Engineer: The target is RelE, the toxin of the bacterial RelE/RelB toxin-antitoxin system, and the binder is a 121-residue nanobody.

Target sequence: MSIMTLLPRFVEFVFLPSFERTAEGVLSESDIRELECTLLENPREGPVMRGTGGVRKARAAIEGRGKSGSARVIYLYVEARAKIYFLLCFPKNEQANLTPEQTRRIRMLVAQLEAEE

Starting binder: QVQLQESGGGLVQAGGSLRLSCTTSGFTYRYYQISWFRQAPGEEREFVGAIMYGNSVTDYADSVKGRFTISRDNAKNTFYLQMNSLKTEDTAVYYCARLTLGLPASPDDVWGQGTQVTVSS

Predicted complex (target, then binder):
């Protein structure tokens, strides 16, 4: 219970290799920093994805040559340890839902991440 | 570069037990999974069970839950699939894999060559 909780003073962002590989060529460093700022203000910004054990999806704006675009970023917020884990990145319209296999992989990962110190 | 090698397959009578091994050739990332799949002739590959590399959290397919157990020996870089109370429907080639979260079928997933398990009645 955190009755005395104020706005988070800091959050550690952890980038899994799966995010780094899928974000390569999709999100720039500055795009990622803007997403980080958004999530610092509201770590629960993205809606929870069903069956994942709490993983959320967020929209990351892609800075471009005057074209509006976005990518979907899959992340987990662990409030107890003030951490946000970036898991995957998809270009806009590439995938609407996780497959059953992806959901299973993510659920096991979430169990590990939530158990870590 | 990570490589996986299965061993321990063979012929066993129904009701018997067998232990498969999956030896890894190096470190993998703690958030990846070591998983077992199986495939019988003419069928799609079926998930059997998985263990998180980092903290040994496991999950199993309903069809094998309570009969199969995944464990690890860190000193030998080896993961085991202990199969008990074997049934003829467990007959398949068994594969171990190091899985990532890539999309949709990840090119970063690494698969072993497979080992045949045959359960006779």
């Amino acid at each position: 219970m955190s009755i005395m909780t104020l706005l988070p003073r800091f959050v550690e962002f952890v980038f899994l290799p799966s995010f780094e590989r899928t974000a390569e060529g999709v999100l720039s460093e500055s795009d990622i920093r803007e997403l980080e700022c958004t999530l610092l203000e509201n770590p629960r910004e993205g809606p929870v994805m069903r069956g994942t054990g709490g993983v959320r999806k967020a929209r990351a704006a892609i800075e471009g040559r005057g074209k509006s675009g976005s990518a979907r970023v899959i992340y987990l917020y662990v409030e107890a340890r003030a951490k946000i884990y970036f898991l995957l990145c998809f270009p806009k319209n590439e995938q609407a839902n996780l497959t059953p296999e992806q959901t299973r992989r993510i659920r096991m990962l979430v169990a590990q991440l939530e158990a870590e110190e | 570069q990570v490589q996986l090698q299965e061993s321990g397959g063979g012929l066993v009578q129904a009701g018997g037990s067998l232990r498969l091994s999956c030896t890894t050739s190096g470190f993998t990332y703690r958030y990846y999974q070591i998983s077992w799949f199986r495939q019988a002739p003419g069928e799609e590959r079926e998930f059997v069970g998985a263990i998180m590399y980092g903290n040994s959290v496991t999950d199993y397919a309903d069809s094998v839950k309570g009969r199969f157990t995944i464990s690890r020996d860190n000193a030998k870089n080896t993961f085991y699939l202990q199969m008990n109370s074997l049934k003829t429907e467990d007959t398949a080639v068994y594969y171990c894999a190091r899985l990532t979260l890539g999309l949709p079928a990840s090119p970063d997933d690494v698969w072993g060559q497979g080992t045949q398990v045959t359960v006779s009645s």

Where is the site?

Analyst: It spans RelE's C-terminal helix, a helix near the N-terminus, and neighbouring strand and loop residues. Structures and binding outcomes alike are computed predictions, not lab measurements. Numbering is sequential along each chain, with no antibody scheme.

Engineer: The starting binder is our reference until a variant outranks it. Trial 1 combines Tyr31Asn, Gly54Gln and Leu101Trp. In CDR1, Tyr31 lies against target Leu16, Leu109, Gln112 and Leu113 and hydrogen-bonds to Glu116. CDR2's Gly54 grazes target Gln112, and CDR3's Leu101 contacts target Leu88, Arg105 and Leu109. What's the binding verdict?

Analyst: Unfavorable: far weaker predicted binding, with no reliable pose. Asparagine may leave the target's leucines uncovered, or tryptophan may crowd its neighbours, but the mutations can't be separated.

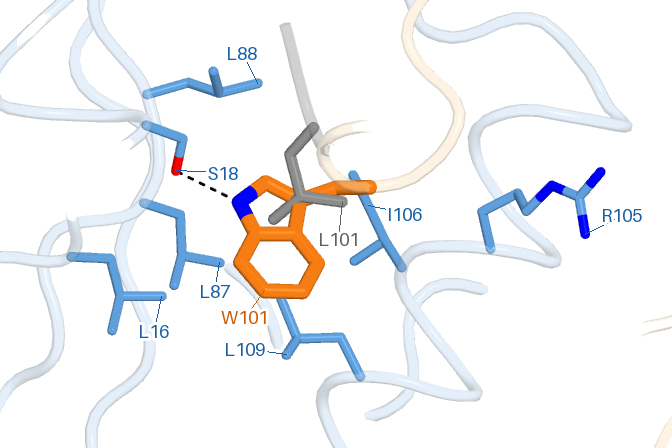
Leu101Trp near target Leu88, Arg105 and Leu109, with the old side chain gray, the new one orange and target residues blue. These views use one predicted model apiece and draw its polar contacts as dashes; the text goes by what most predictions agree on, which may be fewer bonds.

Engineer: Trial 2 makes Arg30His, Met52Thr and Asp108Tyr. Binder Arg30 and Asp108 form salt bridges with target Glu116 and Arg21 respectively, while Met52 rests on target Met108, Leu109 and Gln112. Is this bad news for binding?

Analyst: Yes, predicted binding suffers badly, and the binder can't be placed with confidence. Removing two charged partners while shortening a hydrophobic side chain probably costs too much.

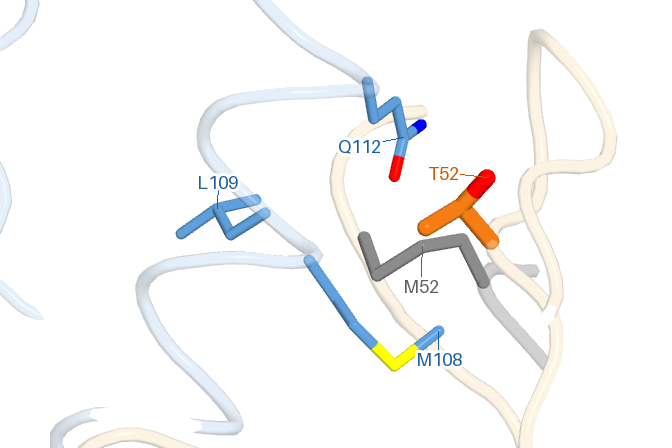
Met52Thr beside target Met108, Leu109 and Gln112.

Engineer: Trial 3 is Gly54Ala alone, at the glycine grazing target Gln112. Which direction does binding move?

Analyst: Downward, in the prediction. Alanine still only brushes Gln112, but binder Tyr31 loses its contacts with target Gln112 and Glu116. The cost may be indirect, through how the loops sit.

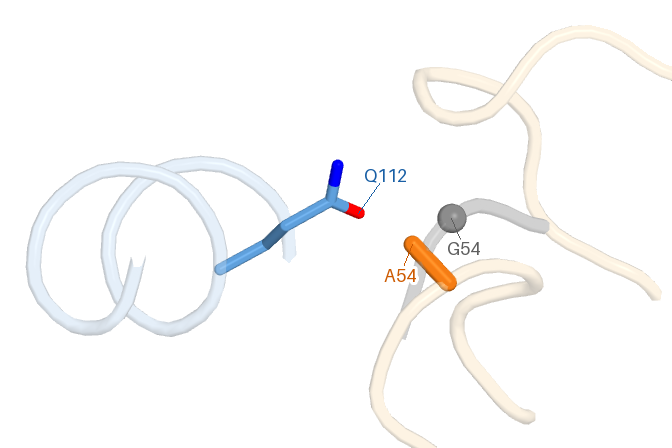
Gly54Ala beside target Gln112.

Engineer: Trial 4 pairs Tyr31Phe, on the target's leucine patch, with Leu103Phe, where CDR3 touches target Leu88, Phe90 and Gln102. Is binding better or worse than the reference?

Analyst: Neither; predicted binding looks about equal, so the reference stays. Phe31 keeps the packing without the hydrogen bond, and Phe103 adds target Leu98 to the existing contacts. That suggests the ring at 31 matters more than its hydroxyl.

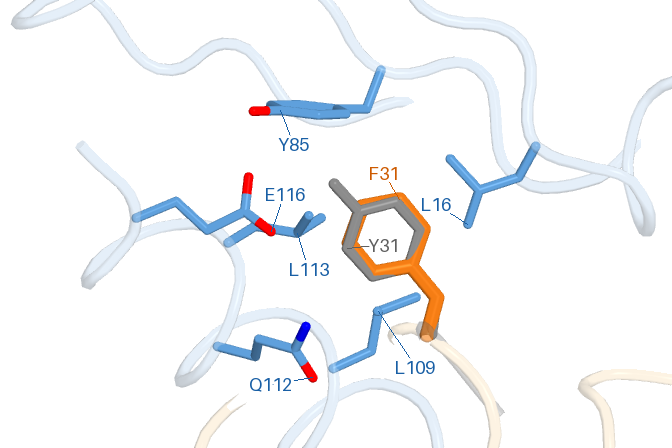
Tyr31Phe among target Leu16, Leu109, Leu113 and Glu116.

Engineer: Trial 5 replaces that same leucine-covering tyrosine through Tyr31Val. What happens to binding?

Analyst: It is predicted to fall steeply, leaving no dependable pose. Valine is hydrophobic too, but probably too short to cover the patch as an aromatic ring does.

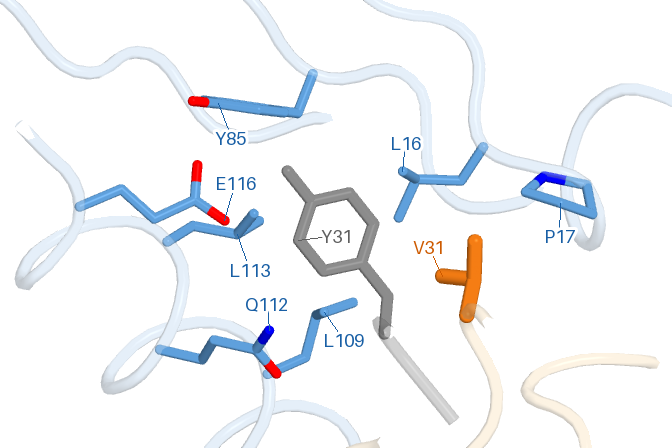
Tyr31Val among target Leu16, Leu109, Leu113 and Glu116.

Engineer: Trial 6 is Gln33Glu in CDR1. The glutamine hydrogen-bonds to target Arg104 and the Arg105 backbone, and leans on Arg105 and Met108. What's the verdict?

Analyst: Unfavorable: weaker predicted binding. Glu33 gains a salt bridge to target Arg105 but loses those hydrogen bonds and the Met108 contact. Glutamate lacks the amide's hydrogen-bond donor, and charge pairing apparently doesn't compensate.

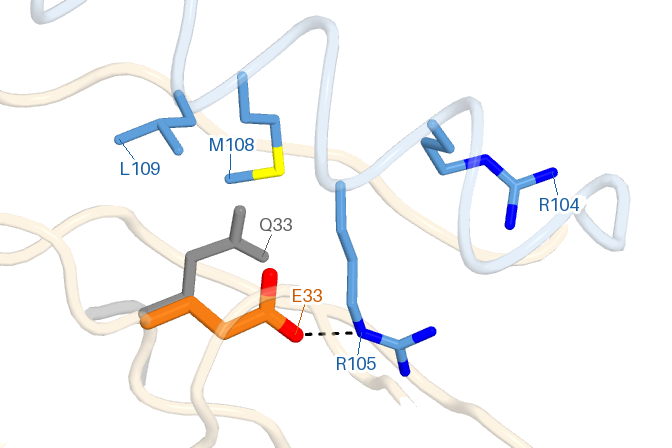
Gln33Glu beside target Arg104, Arg105 and Met108.

Engineer: Trial 7 combines Asn55Arg and Asp59Tyr in CDR2 with Leu99Asn in CDR3. The old residues touch target Gln112, Met108 and Arg105 respectively. Is that bad news?

Analyst: Yes, modelled binding suffers greatly. Added bulk in CDR2 or lost nonpolar packing at 99 could be responsible, but no trustworthy pose emerges to show which.

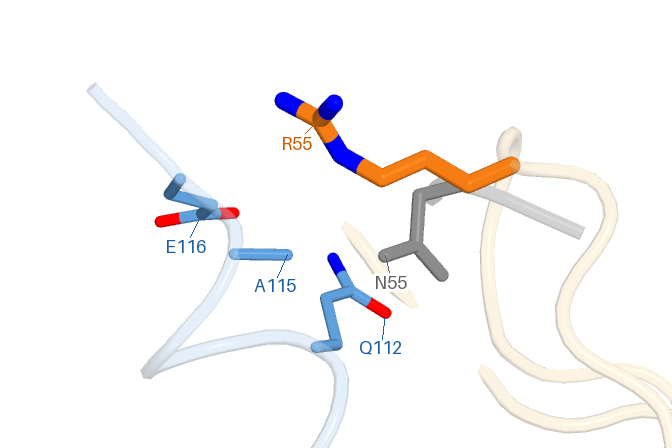
Asn55Arg, with the variant laid onto the earlier design's pose, near target Gln112, Ala115 and Glu116.

Engineer: Trial 8 makes Val57Lys, Leu99Tyr and Asp108Tyr. Binder Val57 skims target Met108 and Ala111, Leu99 meets target Arg105, and Asp108 pairs with target Arg21. Which way does binding move?

Analyst: Sharply downward in the prediction, with no settled pose. Adding a positive charge and removing a negative one may suit this arginine-rich site poorly, and the tyrosines may not fit.

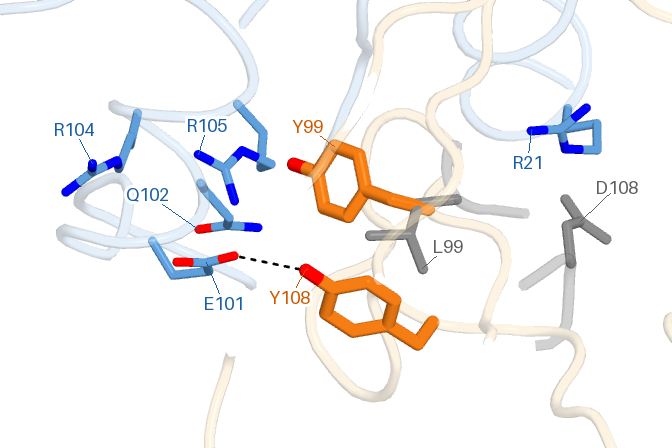
Leu99Tyr and Asp108Tyr near target Arg21, Gln102 and Arg105.

Engineer: Trial 9 brings Arg30Gln, Gln33Tyr and Met52His. That changes the partner of target Glu116, the amide bonded to target Arg104 and Arg105, and the methionine over target Met108, Leu109 and Gln112. Better or worse than the reference?

Analyst: Worse, by the prediction, and the pose shifts. Gln30 has no steady contact, Tyr33 packs without hydrogen bonds, and His52 hydrogen-bonds to target Gln112 but leaves Leu109. Binder Asp59 gains salt bridges to target Arg104 and Arg107, apparently too little to offset CDR1 releasing target Pro17 and Glu116.

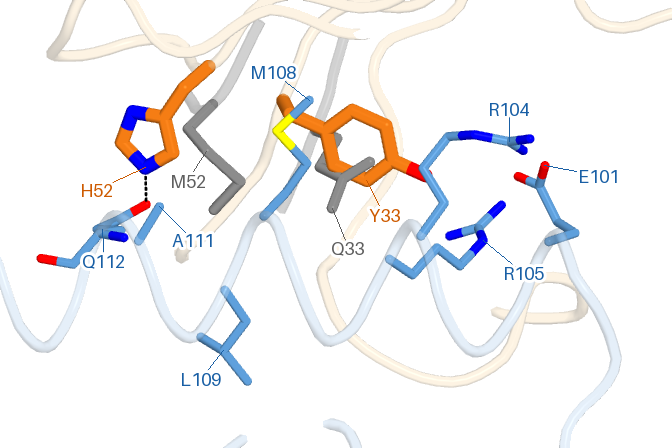
Met52His and Gln33Tyr along target Arg104, Arg105, Met108 and Gln112.

Engineer: Trial 10 is Ala50Ser, Thr100Ala and Asp109Asn. Binder Ala50 touches target Met108, while Thr100's backbone and Asp109's charge both hold target Arg105. What happens to binding?

Analyst: It is expected to drop a long way, and the placement becomes uncertain. Neutralizing Arg105's salt-bridge partner is a plausible cause, though it isn't isolated.

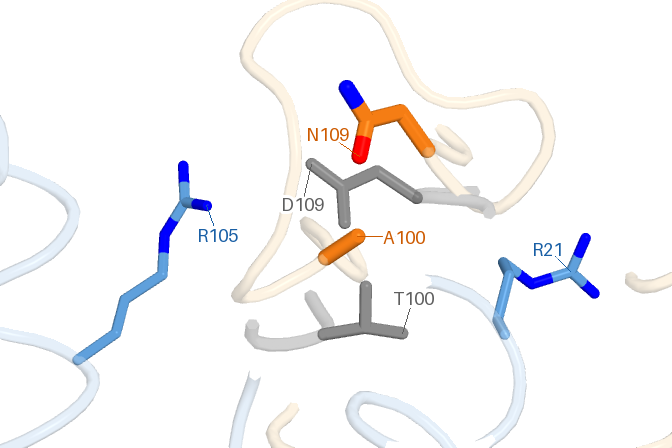
Thr100Ala and Asp109Asn near target Arg21 and Arg105.

Engineer: Trial 11 is Asn55Ser, where asparagine rests against target Gln112. What's the binding verdict?

Analyst: Favorable: stronger predicted binding, and this becomes the reference. Ser55 keeps the contact and adds a hydrogen bond to Gln112, while binder Val57 settles onto target Met108. The smaller polar side chain may let CDR2 fit the helix more closely.

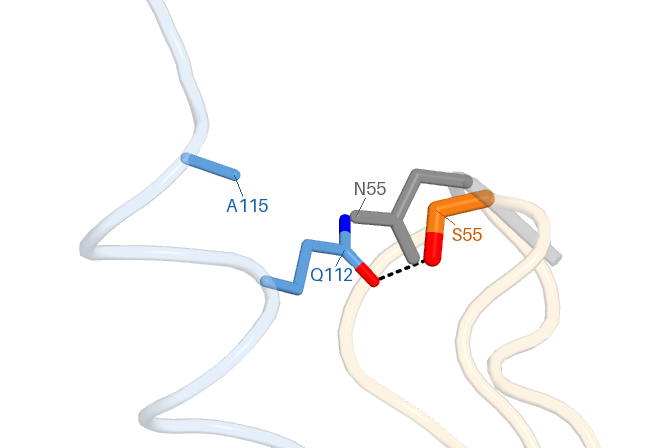
Asn55Ser beside target Gln112 and Ala115.

Engineer: Trial 12 pairs Thr28Ile with Pro104Leu. CDR1's Thr28 has no steady target contact, and CDR3's Pro104 touches target Thr99. Is this bad news for binding?

Analyst: No, good news: predicted binding rises, and both mutations join Ser55 in the reference. Leu104 lies against target Gln95, while Ile28 finds no steady partner, and binder Val57 eases off target Met108. Replacing proline might relax CDR3, but the contacts don't clearly explain the gain.

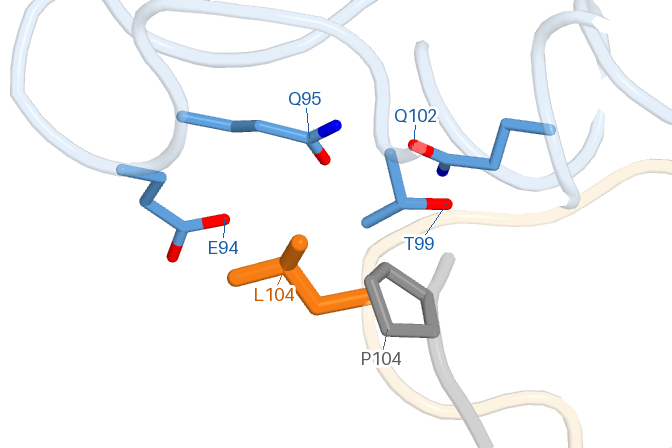
Pro104Leu near target Glu94, Gln95, Thr99 and Gln102.

Engineer: Trial 13 makes Ser55Gly and Leu104Pro, changing the partners of target Gln112 and Gln95. Which direction does binding move?

Analyst: Nowhere; the prediction stays about flat, and the reference keeps Ser55 and Leu104. Gly55 only skims Gln112, and Pro104 now meets target Leu88. So neither the serine's hydrogen bond nor the leucine looks essential, and small size may be what counts at 55.

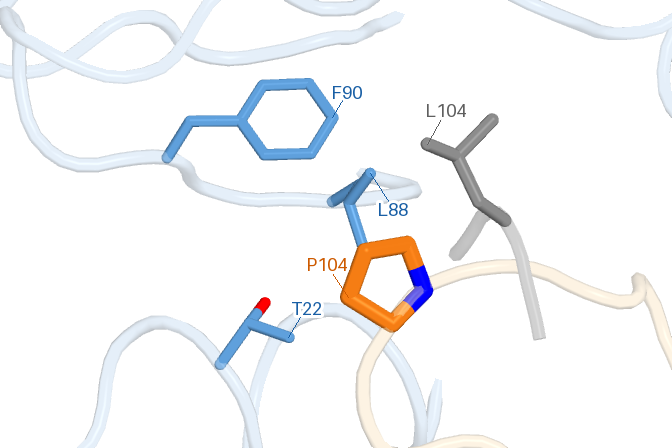
Leu104Pro, with the old binder laid onto the new pose, near target Thr22, Leu88 and Phe90.

Engineer: Trial 14 combines Tyr29Phe, Gly54Ser and Leu103Phe. In this reference, Tyr29 sits on target Pro17, Gly54 brushes target Gln112, and Leu103 touches target Thr22 and Phe90. Better or worse?

Analyst: Neither; computed binding is about equal, and the reference stands. Phe29 keeps Pro17, Ser54 stays marginal, and Phe103 keeps Phe90, though binder Gly102 loses its backbone hydrogen bond to target Gln102. Similar packing probably explains the tie, and glycine at 54 seems not to be strictly required.

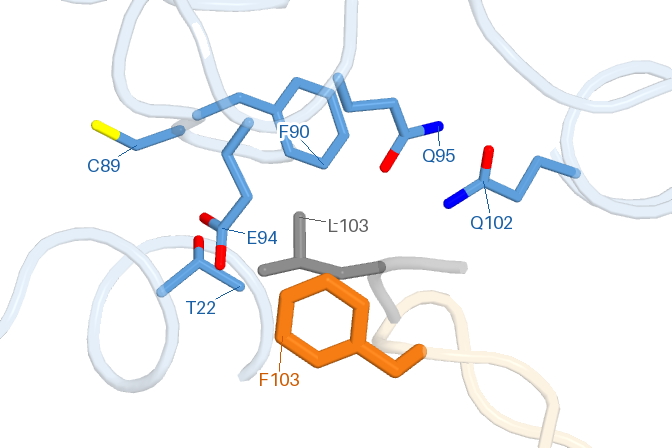
Leu103Phe near target Thr22, Phe90 and Gln102.

Engineer: Trial 15 is Val57His with Leu104Gln. The valine currently contacts target Ala111 and Gln112, and the leucine target Gln95. What happens to binding?

Analyst: It is predicted to go down. His57 lies on target Met108 and Ala111, while Gln104 hardly reaches target Gln95 and Gln102. More polar side chains may pack less well at either position.

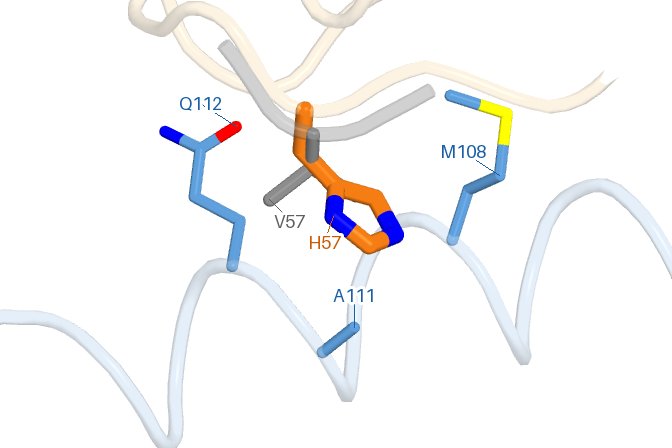
Val57His beside target Met108, Ala111 and Gln112.

Engineer: Trial 16 is Tyr29Gln, at the ring resting on target Pro17. What's the verdict?

Analyst: Unfavorable: weaker predicted binding. Gln29 still touches Pro17, but binder Tyr31 loses target Gln112 and Glu116. Since phenylalanine is tolerated in trial 14, a ring at 29 may help position CDR1.

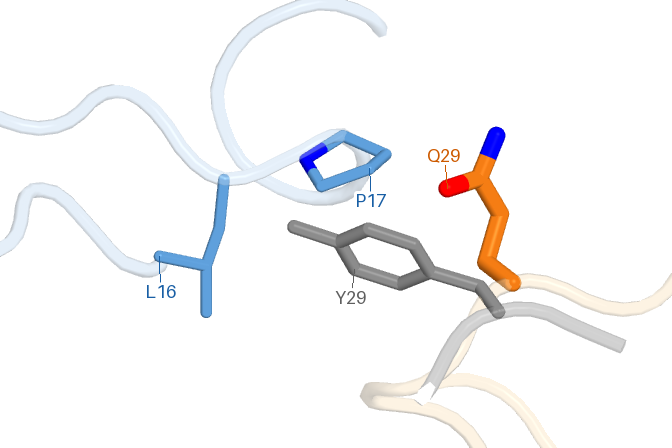
Tyr29Gln beside target Leu16 and Pro17.

Engineer: Trial 17 makes Arg30Ser, Tyr31Met and Leu99Arg. The old residues engage the target's Glu116, leucine patch and Arg105 respectively. Bad news for binding?

Analyst: Yes, predicted binding suffers severely, with no convincing pose. The variant gives up a salt-bridge partner and the ring, and may put positive charge beside target Arg105. Any of these could contribute.

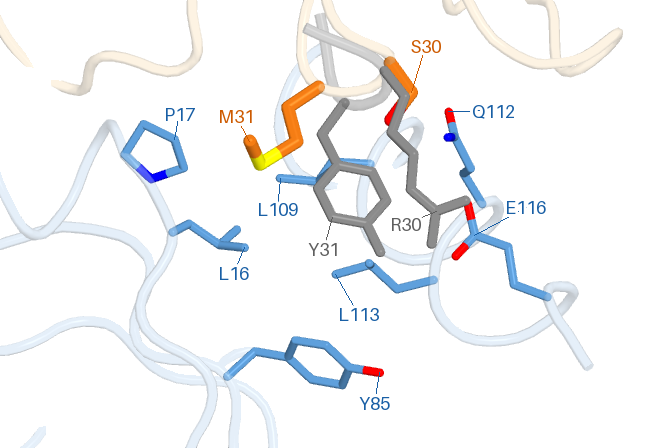
Tyr31Met and Arg30Ser near target Leu16, Leu109, Leu113 and Glu116.

Engineer: Trial 18 combines Tyr32Asp, Asp59Glu and Thr100Val. Binder Tyr32 grazes target Pro17 and Arg21, Asp59 touches target Met108, and Thr100's backbone hydrogen-bonds to target Arg105. Which way does binding move?

Analyst: Upward in the prediction, so all three enter the reference. Glu59 keeps Met108, touches target Arg104 and forms a salt bridge with target Arg107. Val100 retains the backbone bond, Asp32 has no steady contact, and binder Val57 regains target Met108. Glutamate's longer reach is a plausible reason, but no variant isolates it.

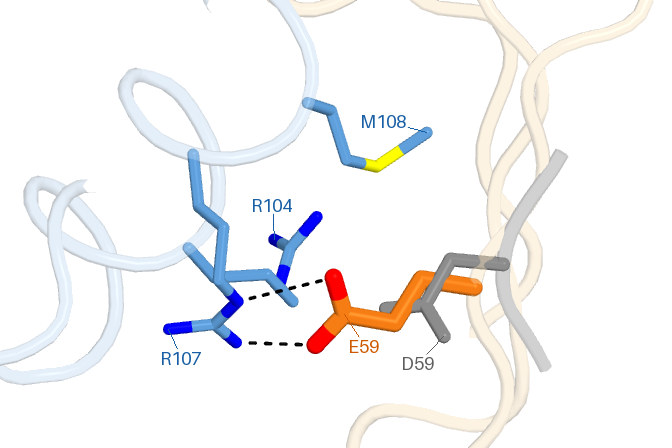
Asp59Glu beside target Arg104, Arg107 and Met108.

Engineer: Trial 19 is Ile51Tyr, Glu59Leu and Gly102Ile. Binder Ile51 skims target Met108, Glu59 pairs with target Arg107, and Gly102's backbone bonds to target Gln102. Better or worse than the reference?

Analyst: Far worse, as predicted, and no reliable pose remains. Leucine can't form the salt bridge, and extra bulk at 51 or 102 may distort the loops.

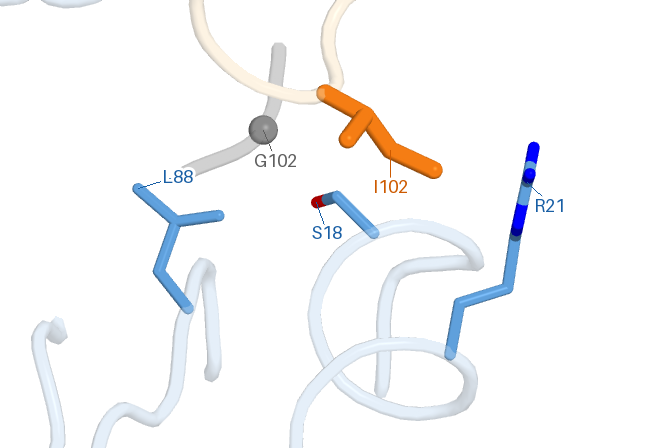
Gly102Ile near target Ser18, Arg21 and Leu88.

Engineer: Which design ranks best overall?

Analyst: The trial 18 variant, carrying Thr28Ile, Tyr32Asp, Asn55Ser, Asp59Glu, Thr100Val and Pro104Leu. Its predicted binding is far better than the starting binder's, and its interface is modelled with confidence.

Final binder: QVQLQESGGGLVQAGGSLRLSCTTSGFIYRYDQISWFRQAPGEEREFVGAIMYGSSVTEYADSVKGRFTISRDNAKNTFYLQMNSLKTEDTAVYYCARLVLGLLASPDDVWGQGTQVTVSS

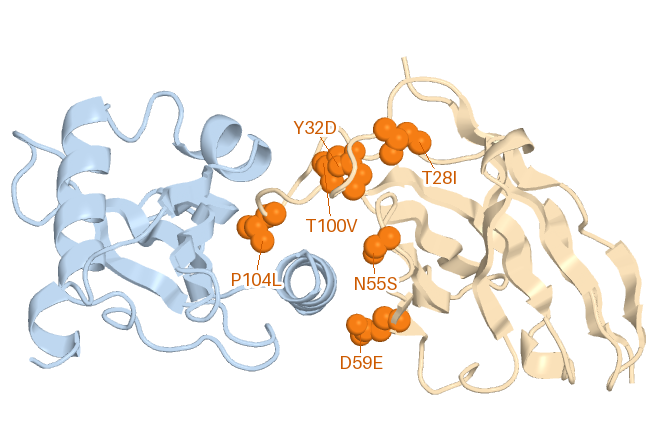
The whole final complex, with the target pale blue, the binder pale orange and side chains that differ from the start as orange spheres.

Engineer: So what does this target want from a binder?

Analyst: The predictions favor nonpolar cover along the C-terminal helix, bordered by matched polar groups. The clearest preferences are in CDR1: an aromatic ring at 31 over target Leu16, Leu109 and Leu113, another at 29 against target Pro17, and glutamine at 33 to hydrogen-bond with target Arg104 and Arg105. In CDR2, Ala50, Met52 and Val57 surround target Met108, and a small residue at 55 suits target Gln112.

The favored design also pairs binder Arg30 with target Glu116, Glu59 with target Arg107, and Asp109 with target Arg105, though the evidence for each comes from combined mutations. CDR3 supplies backbone hydrogen bonds from positions 100 to 102. Its Leu101 now sits against target Ser18, Leu88 and Ile106, and either leucine or phenylalanine at 103 covers target Phe90.

The predictions argue against trading the rings at 29 and 31 for smaller or polar side chains, against glutamate at 33, and against alanine at 54. They also disfavor combinations that remove salt-bridge partners, replace binder Leu99 or Met52, or add positive charge near the target's arginines.